# Side-chain swaps in a minibinder against Deinococcus DinB

Target, the damage-inducible protein DinB (possibly a single domain): MPNNTNIDLLLESFRRNGRVNDTLLAALTPADLDLSDGRGGWTVGQHLGHLAHFRPGWLSAISPADAEGIPDVIEGTWQKFDLSERDLSKLAEAFRLGDEAALRAVQSALAEGRTFPDPHSEGTYQSNPAHFLQHIIVHDSHHRGQVLSLLRLGGRTPEQMDALDDHWAIWRE

Starting minibinder, 82 residues: MKLYKWMVLFFRDGYLEDSVRLEAEDQDEAARLTKEYMREQNFTILRIKEKGFFVYFYIVKDGKKYIAVLFINTEESRPMWR

Predicted starting complex, target first:
């Protein structure tokens, strides 16, 4: 049996990413979800809905059985969407269930030697299904940074922003 | 009238077994065409469920259960994947 020590590190990183999301969501209020740049960019809620959807959205094309049971938290169309779940604890649950499904799908594919479909013909995840987890981690971080910027723009003080950054200690545990 | 590209992926036991490309102006038409294709191919449709921007078909052929997923797959829809 091959030793997957490198994959175990990625799996742990992925779980820590989920804890970072929990920390951010716990620090938000429902009013924060409406914050935007005032210039047509996404709101905080749109960023979070996109992130929560990113898991079952990709899973629908690569391992749809694993996407079952994950709550829908966006509404609208592929052209324009909004966050439909404004209860932050329910949104956090959708993130958790999506993360569990992504872990299950990737681990199953690796164990069975399966590759994922490539719906855009770009080689997406073809070399290694675990790249899906890596993609989620970096993609979450990309959008979390935008959410934090919107919170600052929306009136959070430097001290409040420093407090939001305390979650970085999770990565050093 | 604009026709968009749609894709239907057929999964059995976690494996992608087939894919079909469709052109349709919207999801309702794409789903109608998908149902026609499935019936022509002797699938029995057990259940249809919308999930996000995807349409799930729970189908059976020759005693084997499949999940088929319909979604828009055109250049303009790329942002939902990014």

The site includes a largely helical stretch of the target from H50 to E68, a loop carrying D72 and W78, and another carrying P117 and H120. The binder meets it with its strands, loops and second helix.

All structures are computed, and so is every verdict on stronger, weaker or unchanged binding; nothing is measured. Each mutant is built on and compared with the reference, the best design so far. Swaps always name binder residues.

## Y15D/K51I

In the starting design, Y15 rests against target R114, while K51 hydrogen-bonds to the target backbone at A67 and I70. The mutant comes out far behind in the prediction. It docks differently, with D15 unengaged and I51 on target H53. Either lost anchor could be responsible.

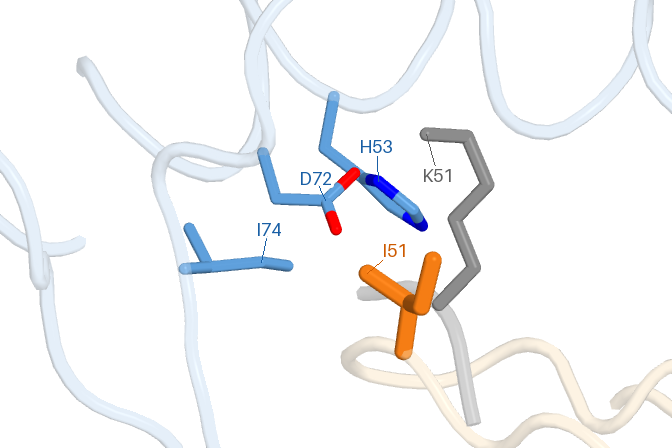
K51I near target H53, D72 and I74, with the old binder overlaid on the new pose (old side chain gray, new orange, target residues blue). Dashes in these pictures mark polar contacts in a single prediction; some don't hold up in repeat predictions, and the text doesn't count them.

## G52P/I72V

The backbone of loop residue G52 bonds to target D72, and I72 in strand 5 touches target W78. This pair comes out ahead in the prediction and becomes the reference. P52 lies against target H53, D72 and I74, its backbone now bonding to H53. V72 keeps the tryptophan contact, and binder K51 gains a salt bridge to target D72. Proline may stiffen the loop in a useful shape, though its effect is not isolated.

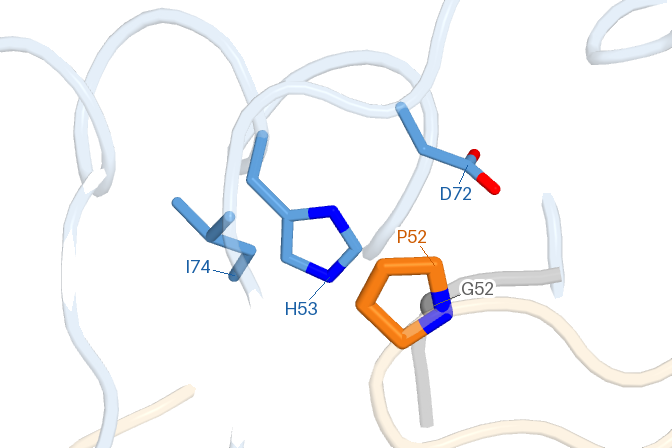
G52P beside target H53, D72 and I74.

## K51R/R82Q

K51 in strand 3 now engages target D72 and the I70 backbone, while terminal R82 bonds through its backbone to target H135. The prediction puts the mutant ahead, and both swaps are kept. R51 retains lysine's bonds and also reaches the backbone of target A67; Q82 preserves the terminal bond. Arginine's broad guanidinium group plausibly serves several acceptors at once.

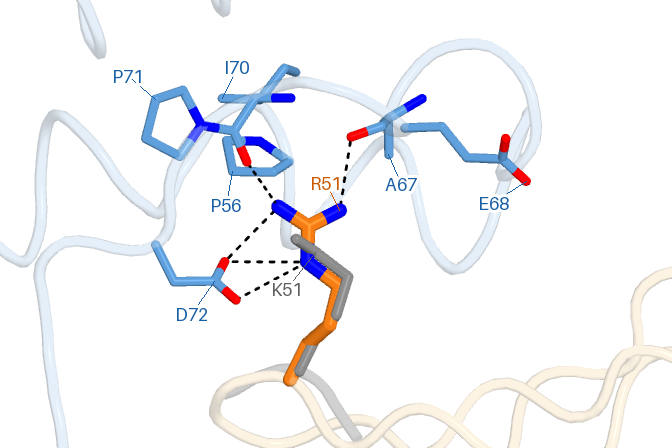
K51R with target A67, I70 and D72.

## Y58M/V72E

Y58 in strand 4 hydrogen-bonds to target E68, and V72 sits on target W78. In the prediction, this mutant falls far behind. The pose shifts, M58 has no lasting contact, and E72 bonds to target Q79 instead. Losing the hydroxyl and putting a charge beside the tryptophan may both be costly.

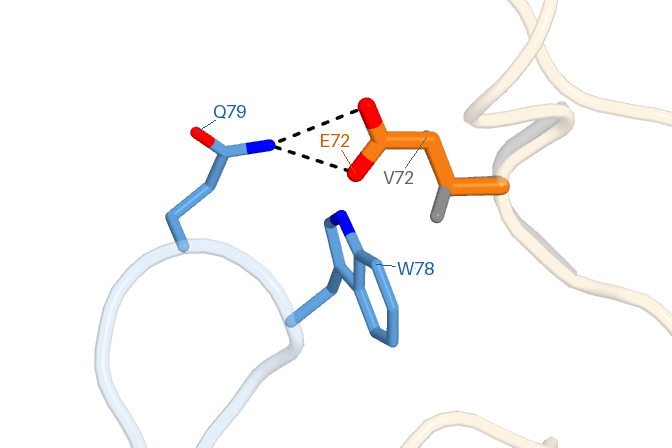
V72E near target W78 and Q79, with the old binder overlaid on the new pose.

## R51M/W81L

R51 holds target D72 and nearby backbone, while W81 in helix 2 lies against target W58, A61 and H120. The pair comes out behind in the prediction. M51 touches only target P56, and L81 only target H120. Methionine cannot form the salt bridge and leucine covers less surface, so either could explain the decline.

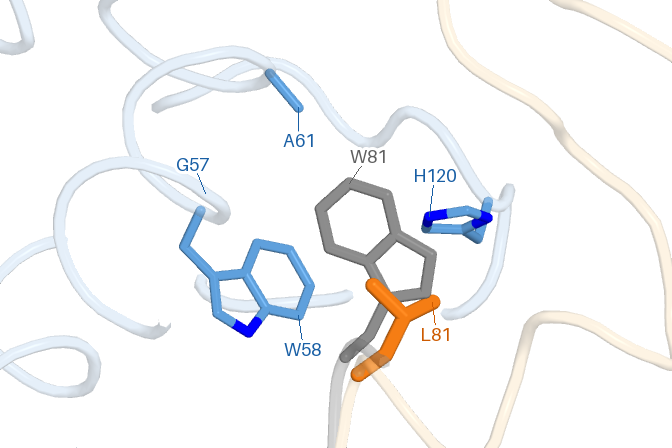
W81L among target G57, W58, A61 and H120.

## P52V/V69H

P52 fits against target H53, D72 and I74, and V69 in strand 5 covers target S60 and P64. The prediction leaves this mutant far behind. V52 moves to target residues I74 through T77, H69 only grazes target A61, and binder R51 loses its bonds to the target backbone. The loop may need proline's geometry, or histidine may be too bulky and polar for its place.

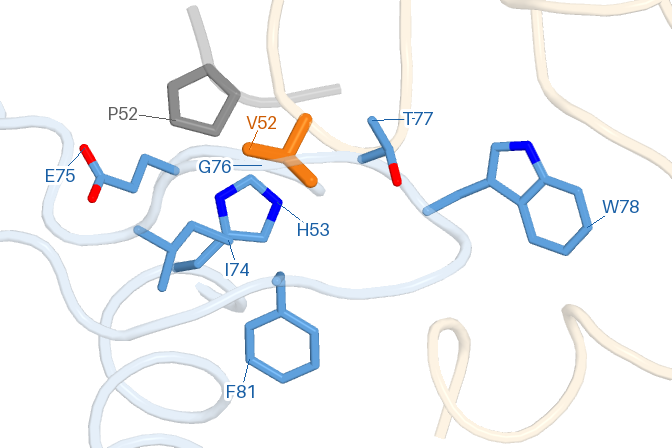
P52V with target H53, I74 through W78, and F81.

## M7I/K49R/P79W

M7 in strand 1 grazes target P119, K49 in strand 3 has no stable partner, and P79 in helix 2 just brushes target H50. Together the swaps come out ahead in the prediction and are carried forward. W79 nestles among target W42, H50, W78 and F81, R49 bonds to the backbone of target E68, and I7 remains marginal. Filling the aromatic pocket is a likely contributor, although no swap is tested alone.

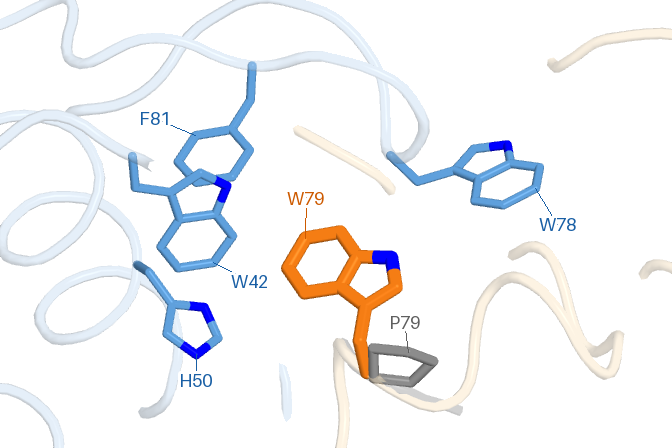
P79W among target W42, H50, W78 and F81.

## Y4F/P52E

Y4 in strand 1 touches target W78 and bonds to target Q79, while P52 adjoins target H53. This mutant lands behind the reference in the prediction. F4 keeps the ring contact without the hydrogen bond, and E52 leaves the histidine and sits close to target D72. Repulsion between the acids may compound the missing hydroxyl.

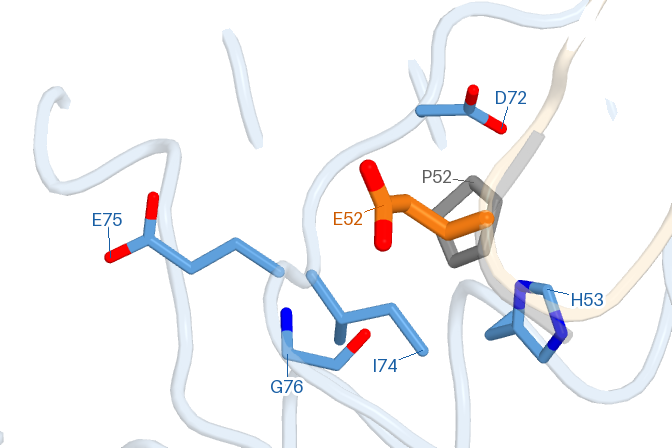
P52E near target H53, D72, I74 and E75.

## L9M/N73H

L9 in strand 1 contacts target A61, and loop residue N73 bonds to target H120. The prediction has the mutant about level, so the reference stands. Both new residues keep those partners and also reach target P119. The added contacts bring no evident benefit.

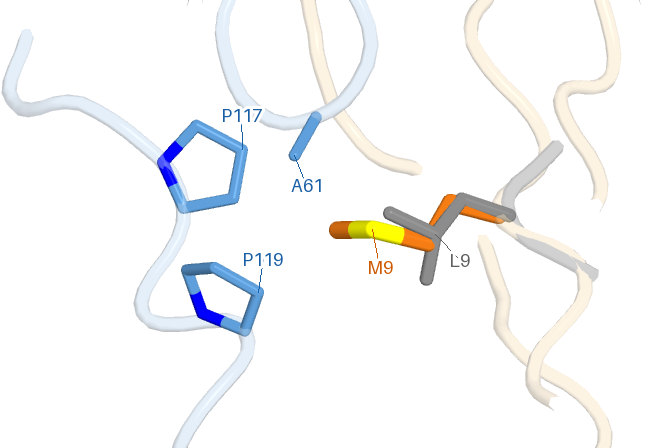
L9M with target A61, P117 and P119.

## F11Q/S77W

F11 in strand 1 spans target A61, I62, P64 and P117, and S77 in helix 2 abuts target W78. The swaps come out behind in the prediction. Q11 touches target P64 and bonds to the A61 backbone, while W77 finds no steady contact. A polar amide is probably a poor substitute for a ring on this hydrophobic patch.

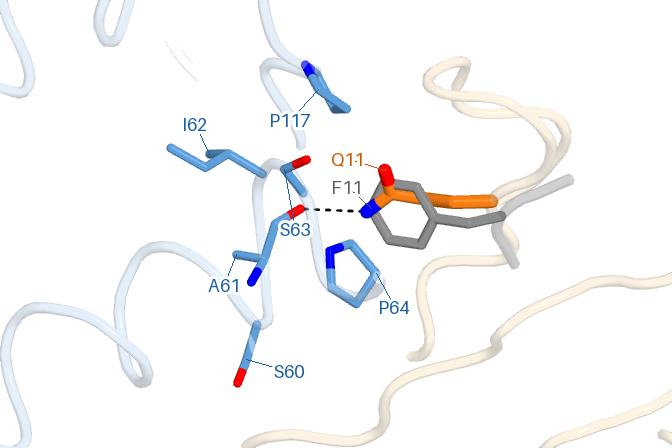
F11Q beside target A61, I62, P64 and P117.

## F11L/L16V/R51Y

F11 and strand 2 residue L16 share target P117, and R51 pairs with target D72. Here the mutant finishes far behind in the prediction. In a shifted pose, L11 scarcely reaches target A61, V16 is disengaged, and Y51 turns to target H53, G57 and S60. Shrinking the hydrophobic residues while removing the salt bridge likely loosens separate anchors at once.

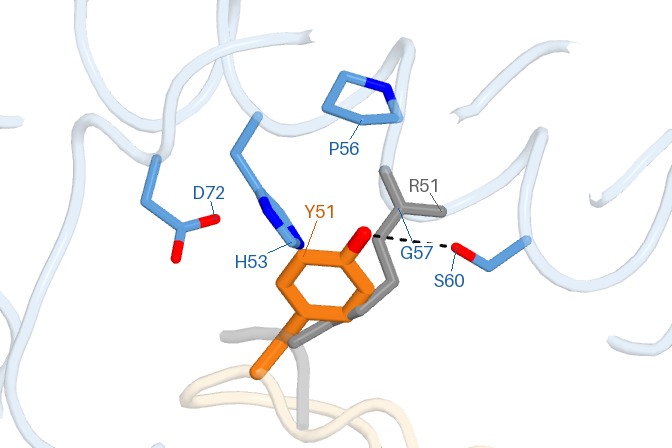
R51Y near target H53, G57, S60 and D72, with the old binder overlaid on the new pose.

## K5R/E25K/R32E

K5 in strand 1, E25 in a loop and R32 in helix 1 make no sustained contact with the target. The mutant comes out roughly even in the prediction and is not kept. The new residues also stay off the interface, which probably explains the tolerance.

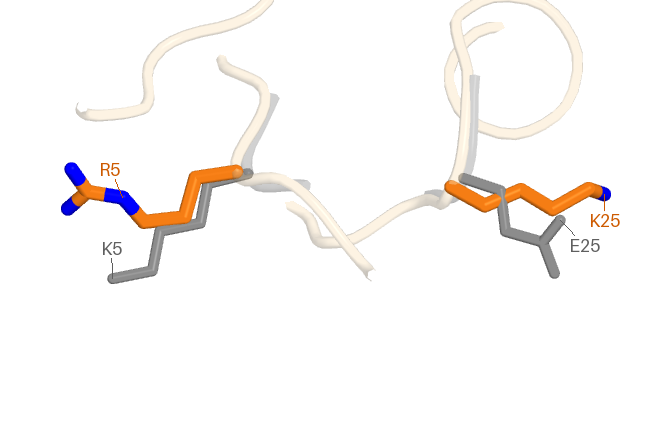
K5R and E25K, with no target residue close enough to draw.

## L9M/Y56W

L9 touches target A61, while Y56 in strand 4 bonds to target S60 and leans on target P64. The prediction is close to a tie, leaving the reference unchanged. M9 extends to target P117 and P119. W56 keeps tyrosine's contacts and adds target A67 and E68, but binder Y58 loses its hold on E68. Gains and losses may cancel.

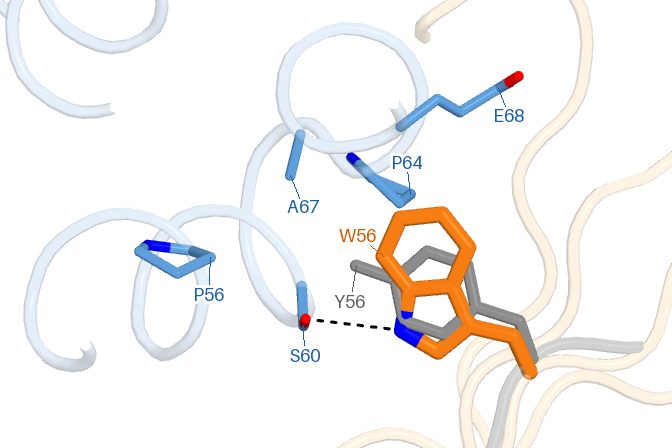
Y56W with target S60, P64, A67 and E68.

## R49H/F54I

R49 bonds to the backbone of target E68, and binder F54 in strand 4 lies over target G57 and S60. The prediction places this pair behind. H49 loses contact, whereas I54 keeps the same partners. Histidine may be too short, and branched isoleucine may cover the glycine less well than a flat ring.

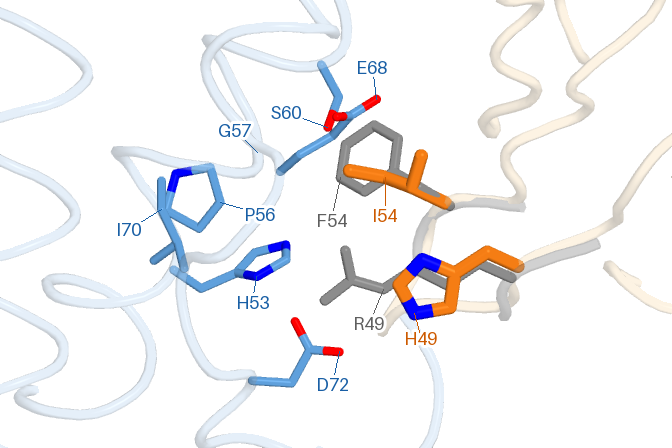
F54I and R49H near target G57, S60 and E68.

## Y56Q/R78H

Y56 engages target S60 and P64, and R78 in helix 2 forms a salt bridge with target E122. This mutant comes out behind in the prediction. Q56 only skims the surface, and H78 has no stable partner. Since tryptophan appears tolerated at position 56, the missing aromatic ring may matter, as may the broken charge pair.

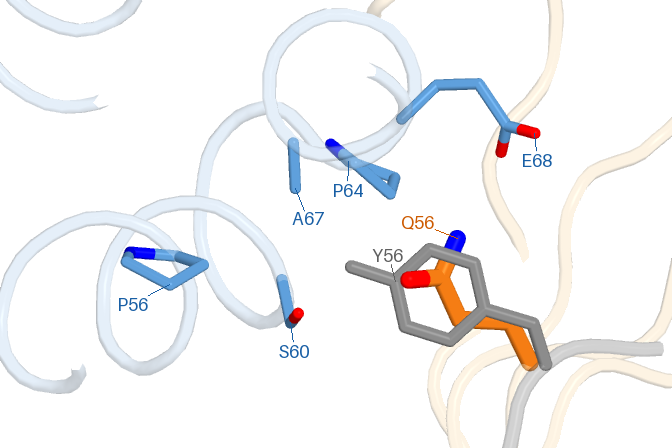
Y56Q with target S60, P64, A67 and E68.

## V72D/W81S

V72 touches target W78, and W81 covers target W58, A61 and H120. In the prediction, the pair ends up behind. Neither new residue holds a contact, and binder Y4 and E76 also let go of target W78. Small polar side chains presumably leave these hydrophobic surfaces uncovered.

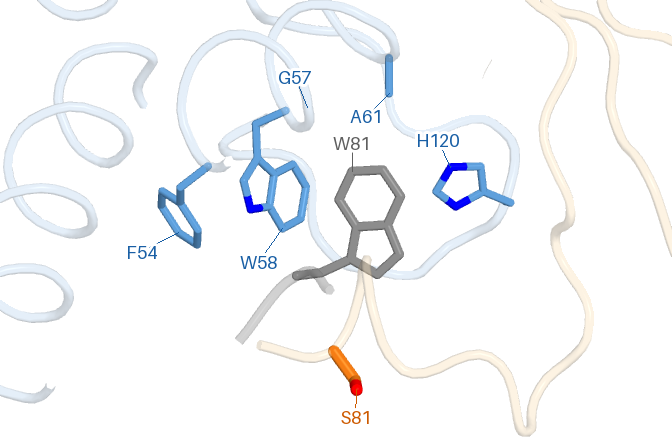
W81S near target W58, A61 and H120.

## The final design and what the site favors

The best design carries M7I/K49R/K51R/G52P/I72V/P79W/R82Q. It comes out far ahead of the start in the prediction, with a confidently modelled interface.

Final sequence: MKLYKWIVLFFRDGYLEDSVRLEAEDQDEAARLTKEYMREQNFTILRIRERPFFVYFYIVKDGKKYIAVLFVNTEESRWMWQ

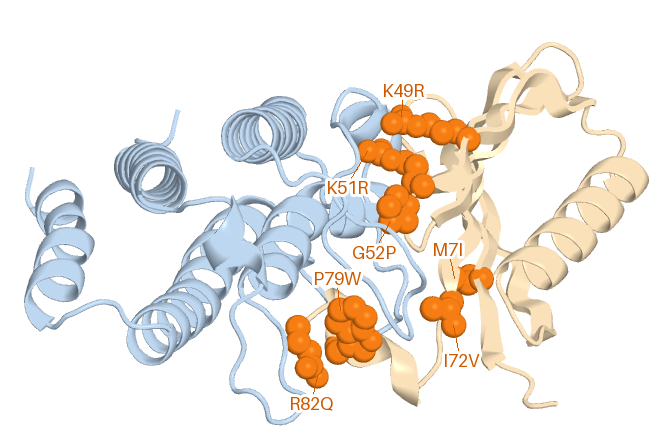
The final complex, with the target pale blue, the binder pale orange and side chains that differ from the start as orange spheres.

Because every mutant combines swaps, preferences at single positions are inferences. The predictions favor a hydrophobic, aromatic face over the target surface from G57 to P64: phenylalanine at binder positions 11 and 54, tyrosine or tryptophan at 56, and compact valine at 69. In helix 2 they favor tryptophan at 79 for the aromatic pocket and at 81 against target W58 and H120. Target W78 suits a nonpolar neighbor at binder position 72.

Around this core, the predictions favor proline at binder position 52, arginine at 51 for target D72 and nearby backbone, arginines at 49 and 78, and tyrosine hydroxyls at 4 and 58. They disfavor acids at 52 or 72, loss of the positive charge at 51, and smaller replacements for the interface aromatics. Extra contacts from position 9 and the charge changes tried away from the interface bring no clear predicted gain.